Mutating a minibinder against an iron ABC transporter substrate-binding protein

The target was an iron ABC transporter substrate-binding protein from Pseudomonadota.

Target sequence: MRLFFSLLILLSFFARATEPVQVFTDDLGRKVTVPAHPKRIVSLHDLDITIPLIELGVPPVASHGRTRPDGSHFIRSGALLTGVDFDNSSIAFIGTADIDIEAIVAAKPDLIITEPTRNTPIEQLEKIAPTVSIDHLKGGAPEIYRKLAELTGTQSQLAILERRYQAQINALKATLDSQKITVSVIQANQGKINVMHSYHSLGRVLRDAGFRFPPLIESIPEGGRMDVSAERLPELDADFVFATWRGDTGGKPQDELAAMEKSCRDGVSF

Starting minibinder sequence: SKKEKEKKEVKKLVKELNELKEEIAKKLGYKDKAILIPSEKVTPEQVKAMFIVLEIAVENGPGVFDNGSD

Predicted complex (target, then binder):
């Protein structure tokens, strides 16, 4: 009788002491033992990690973010895309590019998800909790969602998101013959034109919807980009040109965009 | 004429799309700016399809605009 009670107590202790784990290979090639279903995630990137985690149904307990001029904090795209931001959730703010290590410790994470551009060394983060690095430049948004779903055990939710995306693409394709329409996405940057084979989410949607690209863009390896001189703007012309520029690089984008607008709309009367 | 009315509608829709893109970039905290430049051959229906493209891109990926690193 008493030995039987002691065995039952021991079995109950073993059951509570063994949390399921998995070995995850991060984007730096590190093999990390992590919880199979993490419950207290700290995210070091609001846009490329926190937003997908919220959409997968596993919001972080703390997140990197941005600061408005009035001093308030926000998750980039959070309110617009998910309805979730610091001011309407329990998600703690842990800093901007300068991460607050004490705030991470206070969040008591069981998993930390960082990315390659953070200055905080992974070795330092590993002293707090298992840490993985996800590189948003490797494979784009579909790969980020797939990796995060694997990391968090949320593959069923990912499948719902993928079905939604495919339905949106199918609905778009039903409205027009996209294969008869050419598109181009270009970025003015420091006096040059940067072109990617697939410009982020916009490029993916355009390609999945069946729009055609100029031969110059098609010549770029998948995942690649190139800089070209403004003299090559006619090779980037299309039925629709999405022209972007970075306001933070110090270039003169108005001159490049003005030249692109004239070149791309050759023959348009104003 | 019908062609002149169509060109005016295209210009109006493109202006609205570019204002929406700037509003989205501002709300998202991006410093990047963007414009859509149509050819003279596009129709109002094709411009409306570009609104749908941007909506899908925004809803399914945070990297619609190049925001750089923090």
């Amino acid at each position: 009788m008493r030995l039987f009670f002691s065995l039952l107590i021991l079995l109950s202790f073993f059951a509570r002491a063994t949390e399921p784990v998995q070995v995850f290979t991060d984007d730096l090639g590190r093999k990390v033992t992590v919880p199979a279903h993490p419950k207290r995630i700290v995210s070091l990137h609001d846009l490329d990690i926190t937003i997908p985690l919220i959409e997968l149904g596993v919001p972080p307990v703390a997140s990197h973010g941005r600061t408005r001029p009035d001093g308030s904090h926000f998750i980039r795209s959070g309110a617009l895309l998910t309805g979730v931001d610091f001011d309407n959730s329990s998600i703690a703010f842990i800093g901007t590019a300068d991460i607050d290590i004490e705030a991470i410790v206070a969040a008591k994470p069981d998993l930390i998800i960082t990315e390659p551009t953070r200055n905080t060394p992974i070795e330092q983060l590993e002293k707090i909790a298992p840490t993985v690095s996800i590189d948003h430049l490797k494979g784009g948004a579909p790969e980020i969602y797939r990796k995060l779903a694997e990391l968090t055990g949320t593959q069923s939710q990912l499948a719902i998101l993928e079905r939604r995306y495919q339905a949106q693409i199918n609905a778009l394709k039903a409205t027009l013959d996209s294969q008869k329409i050419t598109v181009s996405v270009i970025q003015a940057n420091q006096g040059k034109i940067n072109v990617m084979h697939s410009y982020h989410s916009l490029g993916r949607v355009l390609r999945d919807a069946g729009f055609r690209f100029p031969p110059l863009i098609e010549s770029i390896p998948e995942g690649g980009r190139m800089d070209v001189s403004a003299e090559r703007l006619p090779e980037l012309d299309a039925d629709f040109v999405f022209a972007t520029w970075r306001g933070d690089t110090g270039g003169k984008p108005q001159d490049e965009l003005a030249a692109m607008e004239k070149s791309c709309r050759d023959g348009v009367s104003f | 004429s019908k062609k002149e009315k169509e060109k005016k509608e295209v210009k109006k829709l493109v202006k609205e799309l570019n204002e929406l893109k700037e509003e989205i970039a501002k709300k998202l905290g991006y410093k990047d700016k963007a414009i859509l430049i149509p050819s003279e051959k596009v129709t109002p229906e094709q411009v409306k399809a570009m609104f749908i493209v941007l909506e899908i891109a925004v809803e399914n990926g945070p990297g619609v605009f190049d925001n750089g690193s923090d």

All structures and binding effects described here came from computation, not from measurement.

The first trial introduced Val47→Ile into the starting binder, the initial baseline. Against the target, this variant was predicted to perform worse than the baseline. Both side chains rested against target Phe240 from the binder's second helix, and binder Ile37 gained contact with target Phe270. The extra methyl group may have fitted poorly, but the contacts did not explain the loss. Val47 stayed.

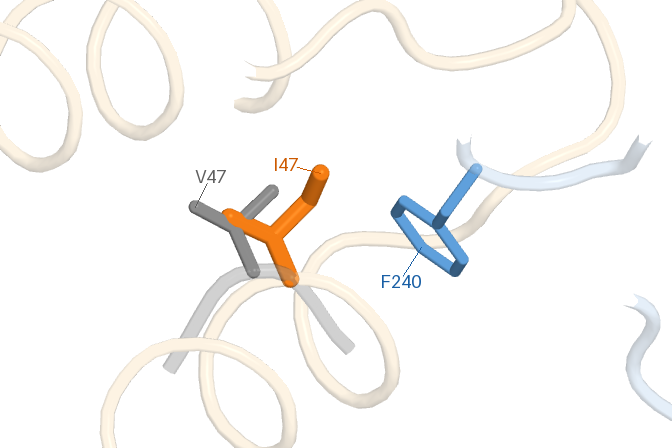
Val47→Ile beside target Phe240, with the old side chain in gray, the new one in orange and the target in blue. Each close-up shows one of several predicted models, with close polar atoms joined by dashes; the text goes by what most predictions agree on, which may be fewer bonds.

The second trial combined Ile35→Glu, Leu36→Lys and Pro38→Ser in the binder's strand. Against the baseline, the trio likely lost on predicted binding by a wide margin. Originally, binder Ile35 hydrogen-bonded backbone to backbone with target Ala243, binder Leu36 lay against target Phe240 and Phe242, and binder Pro38 also met that Phe240. The variant could not be placed reliably, so its contacts were unknown. Polar side chains plausibly suited this aromatic patch badly, and the set was discarded.

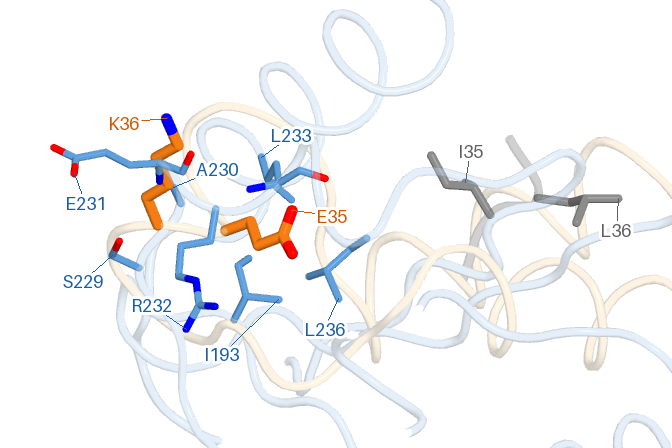
Ile35→Glu and Leu36→Lys, overlaid on the earlier design's pose, with target Ile193, Ser229 to Leu233 and Leu236.

The third trial tested Ile35→Glu alone. In simulations of the complex, the variant was predicted to bind about as favorably as the baseline. The bond to target Ala243 survived, as a main-chain bond can with many side chains, and binder Asp70 added packing against target Arg118. This pointed to Leu36→Lys, Pro38→Ser or the combination as the cause of the previous large loss. Ile35 was retained.

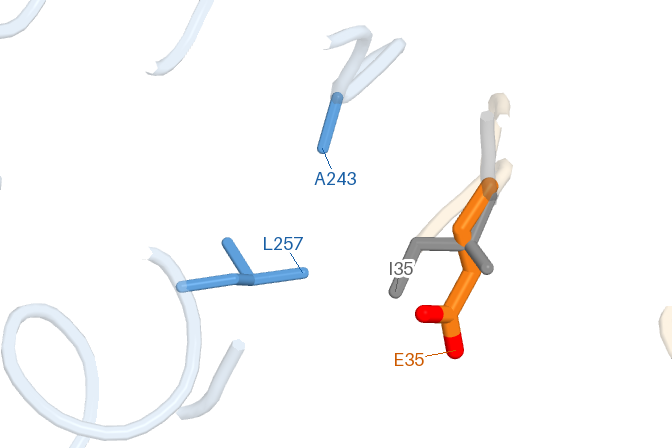
Ile35→Glu with target Ala243 and Leu257.

The fourth trial made Phe65→Trp in the binder's C-terminal loop, and its computed binding outlook was likely neutral. Phenylalanine only grazed target Tyr199, and tryptophan only grazed target Tyr199 and Thr244, so the larger ring apparently found little to bury itself against. A new hydrogen bond from binder Asn60 to target Arg164 brought no net gain, and the baseline stood.

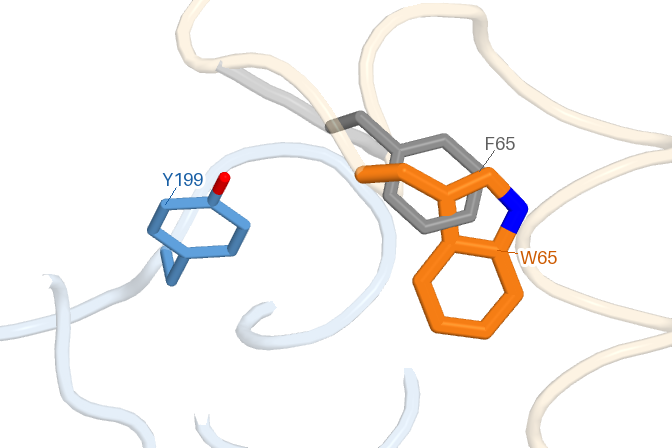
Phe65→Trp with target Tyr199.

The fifth trial placed Gly63→Asp in the same loop. Against the target, the variant was predicted to perform better than the baseline. Glycine had scarcely reached target His200 and Ser201. Aspartate hydrogen-bonded to both, packed against the histidine and formed a main-chain bond with the serine. Elsewhere, binder Asp66 gained packing with target Arg246, while binder Ala57 lost its backbone bond to target Ser201. A short hydrogen-bond acceptor probably suited this polar spot, where glycine had no side chain to offer. This variant became the baseline.

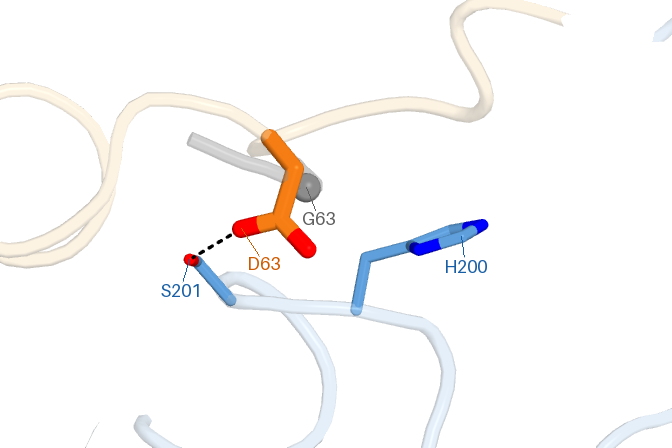
Gly63→Asp with target His200 and Ser201.

The sixth trial made Lys31→Arg, just before the binder's strand. Against the new baseline, it likely tied on predicted binding. Arginine kept the backbone bond to target Gly247 and the packing with target Asp248, adding a salt bridge to the latter. It also leaned on target Arg246, bringing its positive charge near that residue and target Arg66, while binder Asp63 and Asp66 lost some hydrogen bonding. Gains and costs may have cancelled. Lys31 stayed.

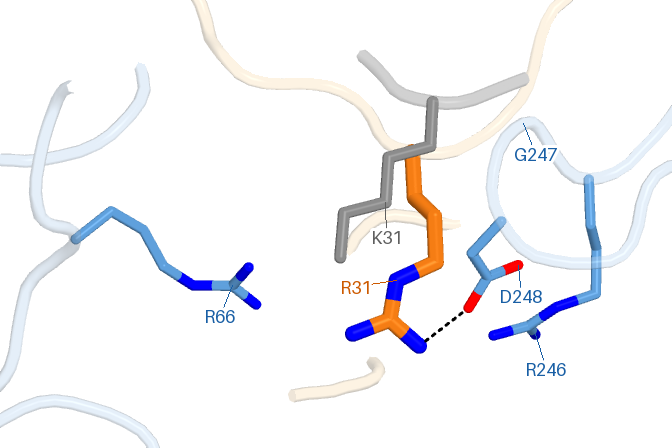
Lys31→Arg with target Arg66, Arg246, Gly247 and Asp248.

The seventh trial put Asp32→Ser in the binder's strand. In the simulated complex, the variant was expected to bind about as favorably as the baseline. Aspartate had hydrogen-bonded to target Tyr199 and the backbone of target Trp245, and had packed against target Arg246. Serine merely brushed them, suggesting that those contacts contributed little overall, as often happens with polar bonds that compete with water. The mutation was not kept.

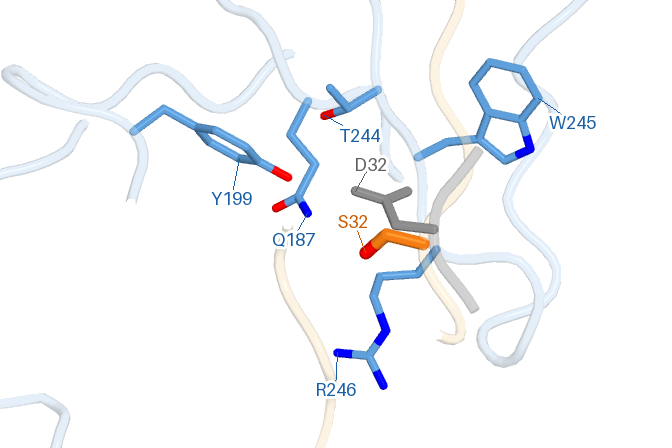
Asp32→Ser with target Gln187, Tyr199, Thr244, Trp245 and Arg246.

The eighth trial repeated Phe65→Trp, now with binder Asp63 present. The modelled binding outlook was likely neutral. This time tryptophan settled against target Tyr199, which phenylalanine only skimmed, and binder Asp32 gained a bond to the backbone of target Gly247. Closer aromatic contact was apparently not enough to matter, and Phe65 remained.

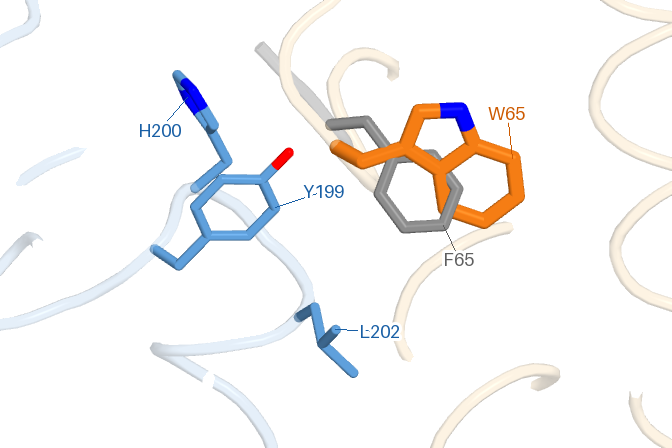
Phe65→Trp with target Tyr199, His200 and Leu202.

The ninth trial combined Asp32→Glu, Leu36→Ala and Asp66→Glu. Against the target, the variant was expected to perform worse than the baseline. Binder Glu32 still bonded to target Tyr199 and reached target Thr244, while binder Glu66, in the loop, kept its salt bridge with target Arg246 and added another with target Arg225. Binder Ala36, however, held target Phe242 but lost target Phe240. Reduced hydrophobic cover was a plausible cause, consistent with the second trial, although position 36 was never changed alone. The set was dropped.

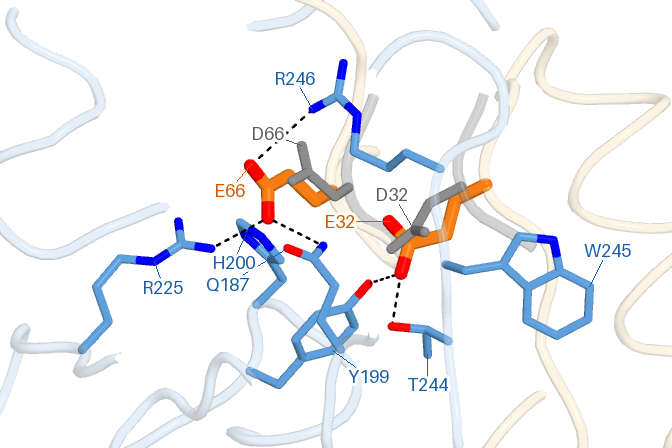
Asp66→Glu and Asp32→Glu with target Gln187, Tyr199, His200, Arg225 and Thr244 to Arg246.

The tenth trial combined Lys21→Met and Leu28→Met in the binder's first helix with Tyr30→Phe in the following loop. Against the baseline, the trio likely won on predicted binding. Binder Met21 packed against target Phe242, which lysine had hardly reached. Binder Met28 kept target Ser77 and Leu80 and added target Leu81, and binder Phe30 met target Leu47, whereas tyrosine had no stable partner. Better nonpolar packing probably outweighed the lost salt bridge between binder Asp66 and target Arg246, though no single mutation could be credited. All three entered the baseline.

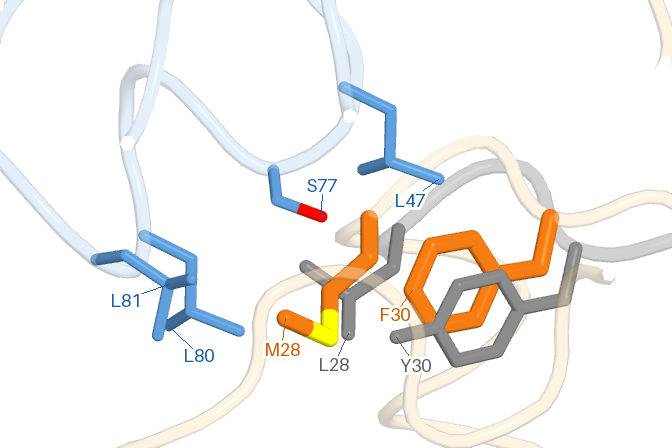
Leu28→Met and Tyr30→Phe with target Leu47, Ser77, Leu80 and Leu81.

The eleventh trial made Ile52→Val and Ile56→Lys in the second helix, plus Val64→Ala in the loop. In simulations, the variant was predicted to bind less favorably than the baseline. Binder Val52 still met target Leu172, and binder Ala64 gained a backbone bond with target Leu202. Binder Lys56 kept target Gln168 and Val205 but lost isoleucine's contacts with target Tyr165, Ile169 and Leu172. A charge in this mostly hydrophobic groove seemed the likeliest problem, though it was not isolated. None was kept.

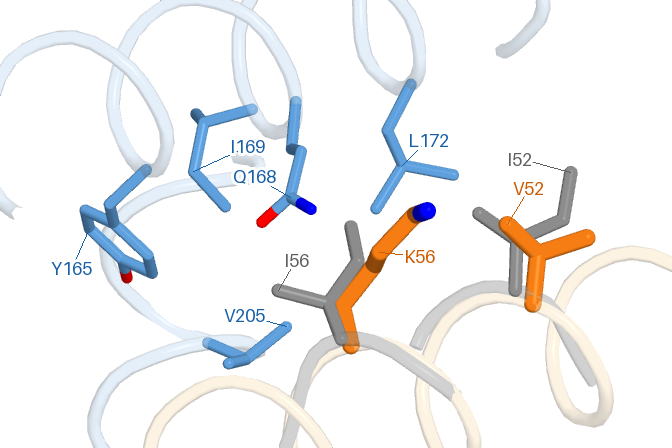
Ile56→Lys and Ile52→Val with target Tyr165, Gln168, Ile169, Leu172 and Val205.

The twelfth trial made Asp66→Gln, and the computed binding outlook was likely neutral. In this baseline, binder Asp66 only brushed target His200, and glutamine made similarly faint contact with target Leu47, Tyr199 and His200. With the salt bridge already gone, removing the charge presumably cost little. Asp66 stayed.

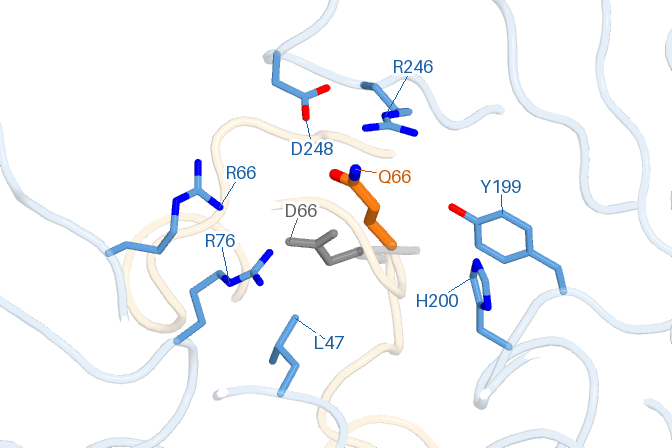
Asp66→Gln with target residues including Leu47, Tyr199, His200 and Arg246.

The thirteenth trial made Asp32→Tyr. Against the target, the variant was predicted to perform on par with the baseline. Tyrosine removed a negative charge near target Asp248, kept contact with target Arg246 and spread onto target Gln187 and Trp245. The contacts did not explain why this brought no benefit, but the result echoed the tolerance of serine here. The baseline was unchanged.

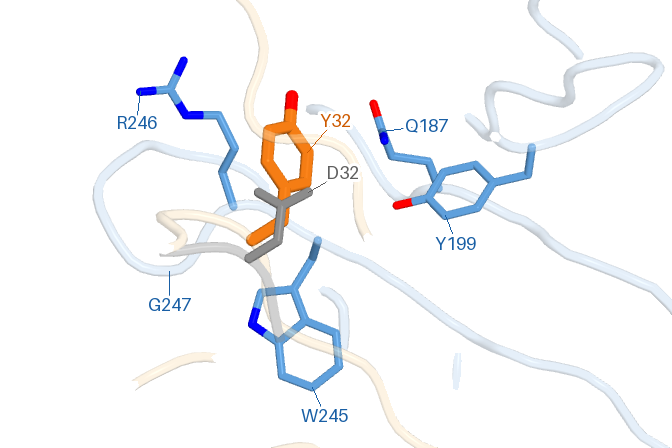
Asp32→Tyr with target Gln187, Tyr199, Trp245, Arg246 and Gly247.

The fourteenth trial combined Val42→Thr, Ala57→Lys and Asp70→Thr. Against the baseline, the set likely lost on modelled binding. Binder Thr42, in the loop after the strand, kept target Phe240 but lost target Asp239, while binder Lys57, in the second helix, packed more closely with target Ser201 and Leu202. The binder's terminal Asp70 had formed salt bridges with target Arg66 and Arg118 and hydrogen bonds with target His64 and the target's Ala97 backbone. Neutral threonine hardly engaged this basic site, which may explain the loss, although the other mutations could have contributed. The set was rejected.

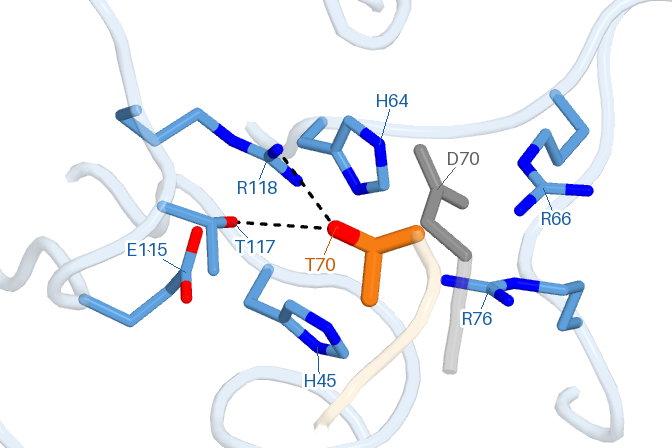
Asp70→Thr with target residues including His45, His64, Arg66, Arg76 and Arg118.

The fifteenth trial combined Asp32→Leu, Lys33→Asp and Gln46→Val. In simulations, the variant's computed binding was about as favorable as the baseline's. Binder Leu32 made only glancing contacts, and binder Asp33 kept its backbone bond and packing with target Trp245 despite the charge reversal. In the second helix, binder Val46 held target Ile181 but lost target Phe240, while other packing came and went elsewhere. Intact strand pairing probably helped absorb these changes, which were not carried forward.

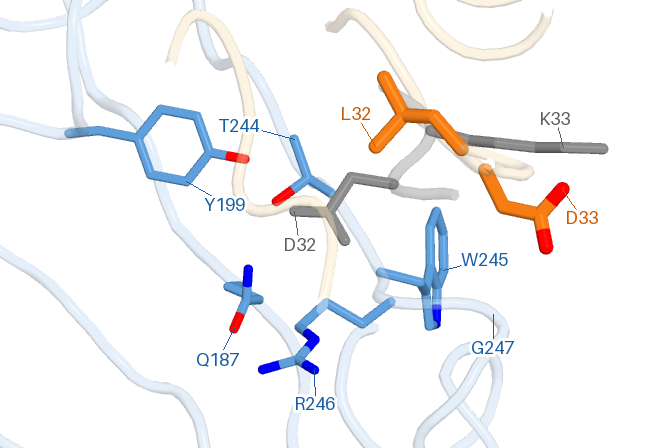
Asp32→Leu and Lys33→Asp with target Gln187, Tyr199 and Thr244 to Gly247.

The best design overall came from the tenth trial and carried Lys21→Met, Leu28→Met, Tyr30→Phe and Gly63→Asp. It was predicted to bind better than the start, with a confidently modelled interface.

Final sequence: SKKEKEKKEVKKLVKELNELMEEIAKKMGFKDKAILIPSEKVTPEQVKAMFIVLEIAVENGPDVFDNGSD

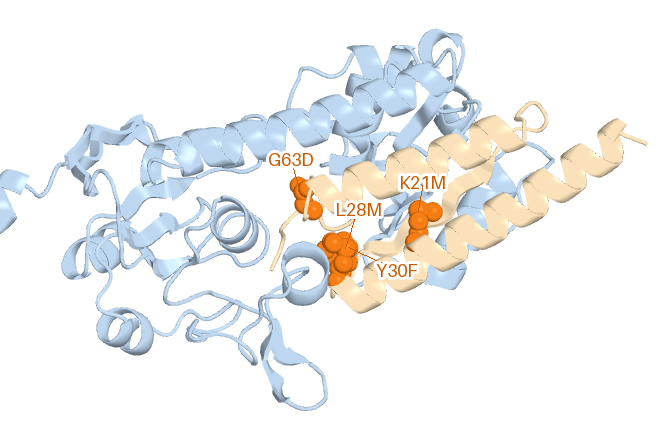
The final complex, with the target in pale blue, the binder in pale orange and the side chains that differ from the start as orange spheres.

Taken together, the predictions favored a binder whose backbone at positions 33, 35, 37 and 39 paired with target Trp245, Ala243, Val241 and Asp239. Around that pairing they favored nonpolar side chains, with binder Leu36, Pro38, Val42, Val47 and Met50 covering the target's Phe240 and Phe242 patch, and binder Val53 and Ile56 lying against the target helices bearing Ile169 and Val205. Binder Met21, Met28 and Phe30 extended this packing as a group. At the polar sites, they favored binder Asp63 beside target His200 and Ser201, and probably an acidic binder residue 70 near target Arg66 and Arg118.

Binder positions 31, 32, 35, 65 and 66 tolerated the single mutations tried without any predicted gain, even when contacts were added. The predictions argued against isoleucine at binder position 47 and, on the less certain evidence of combined mutations, against shrinking or charging Leu36, making Pro38 polar, placing lysine at 56 or removing the acidic side chain at 70.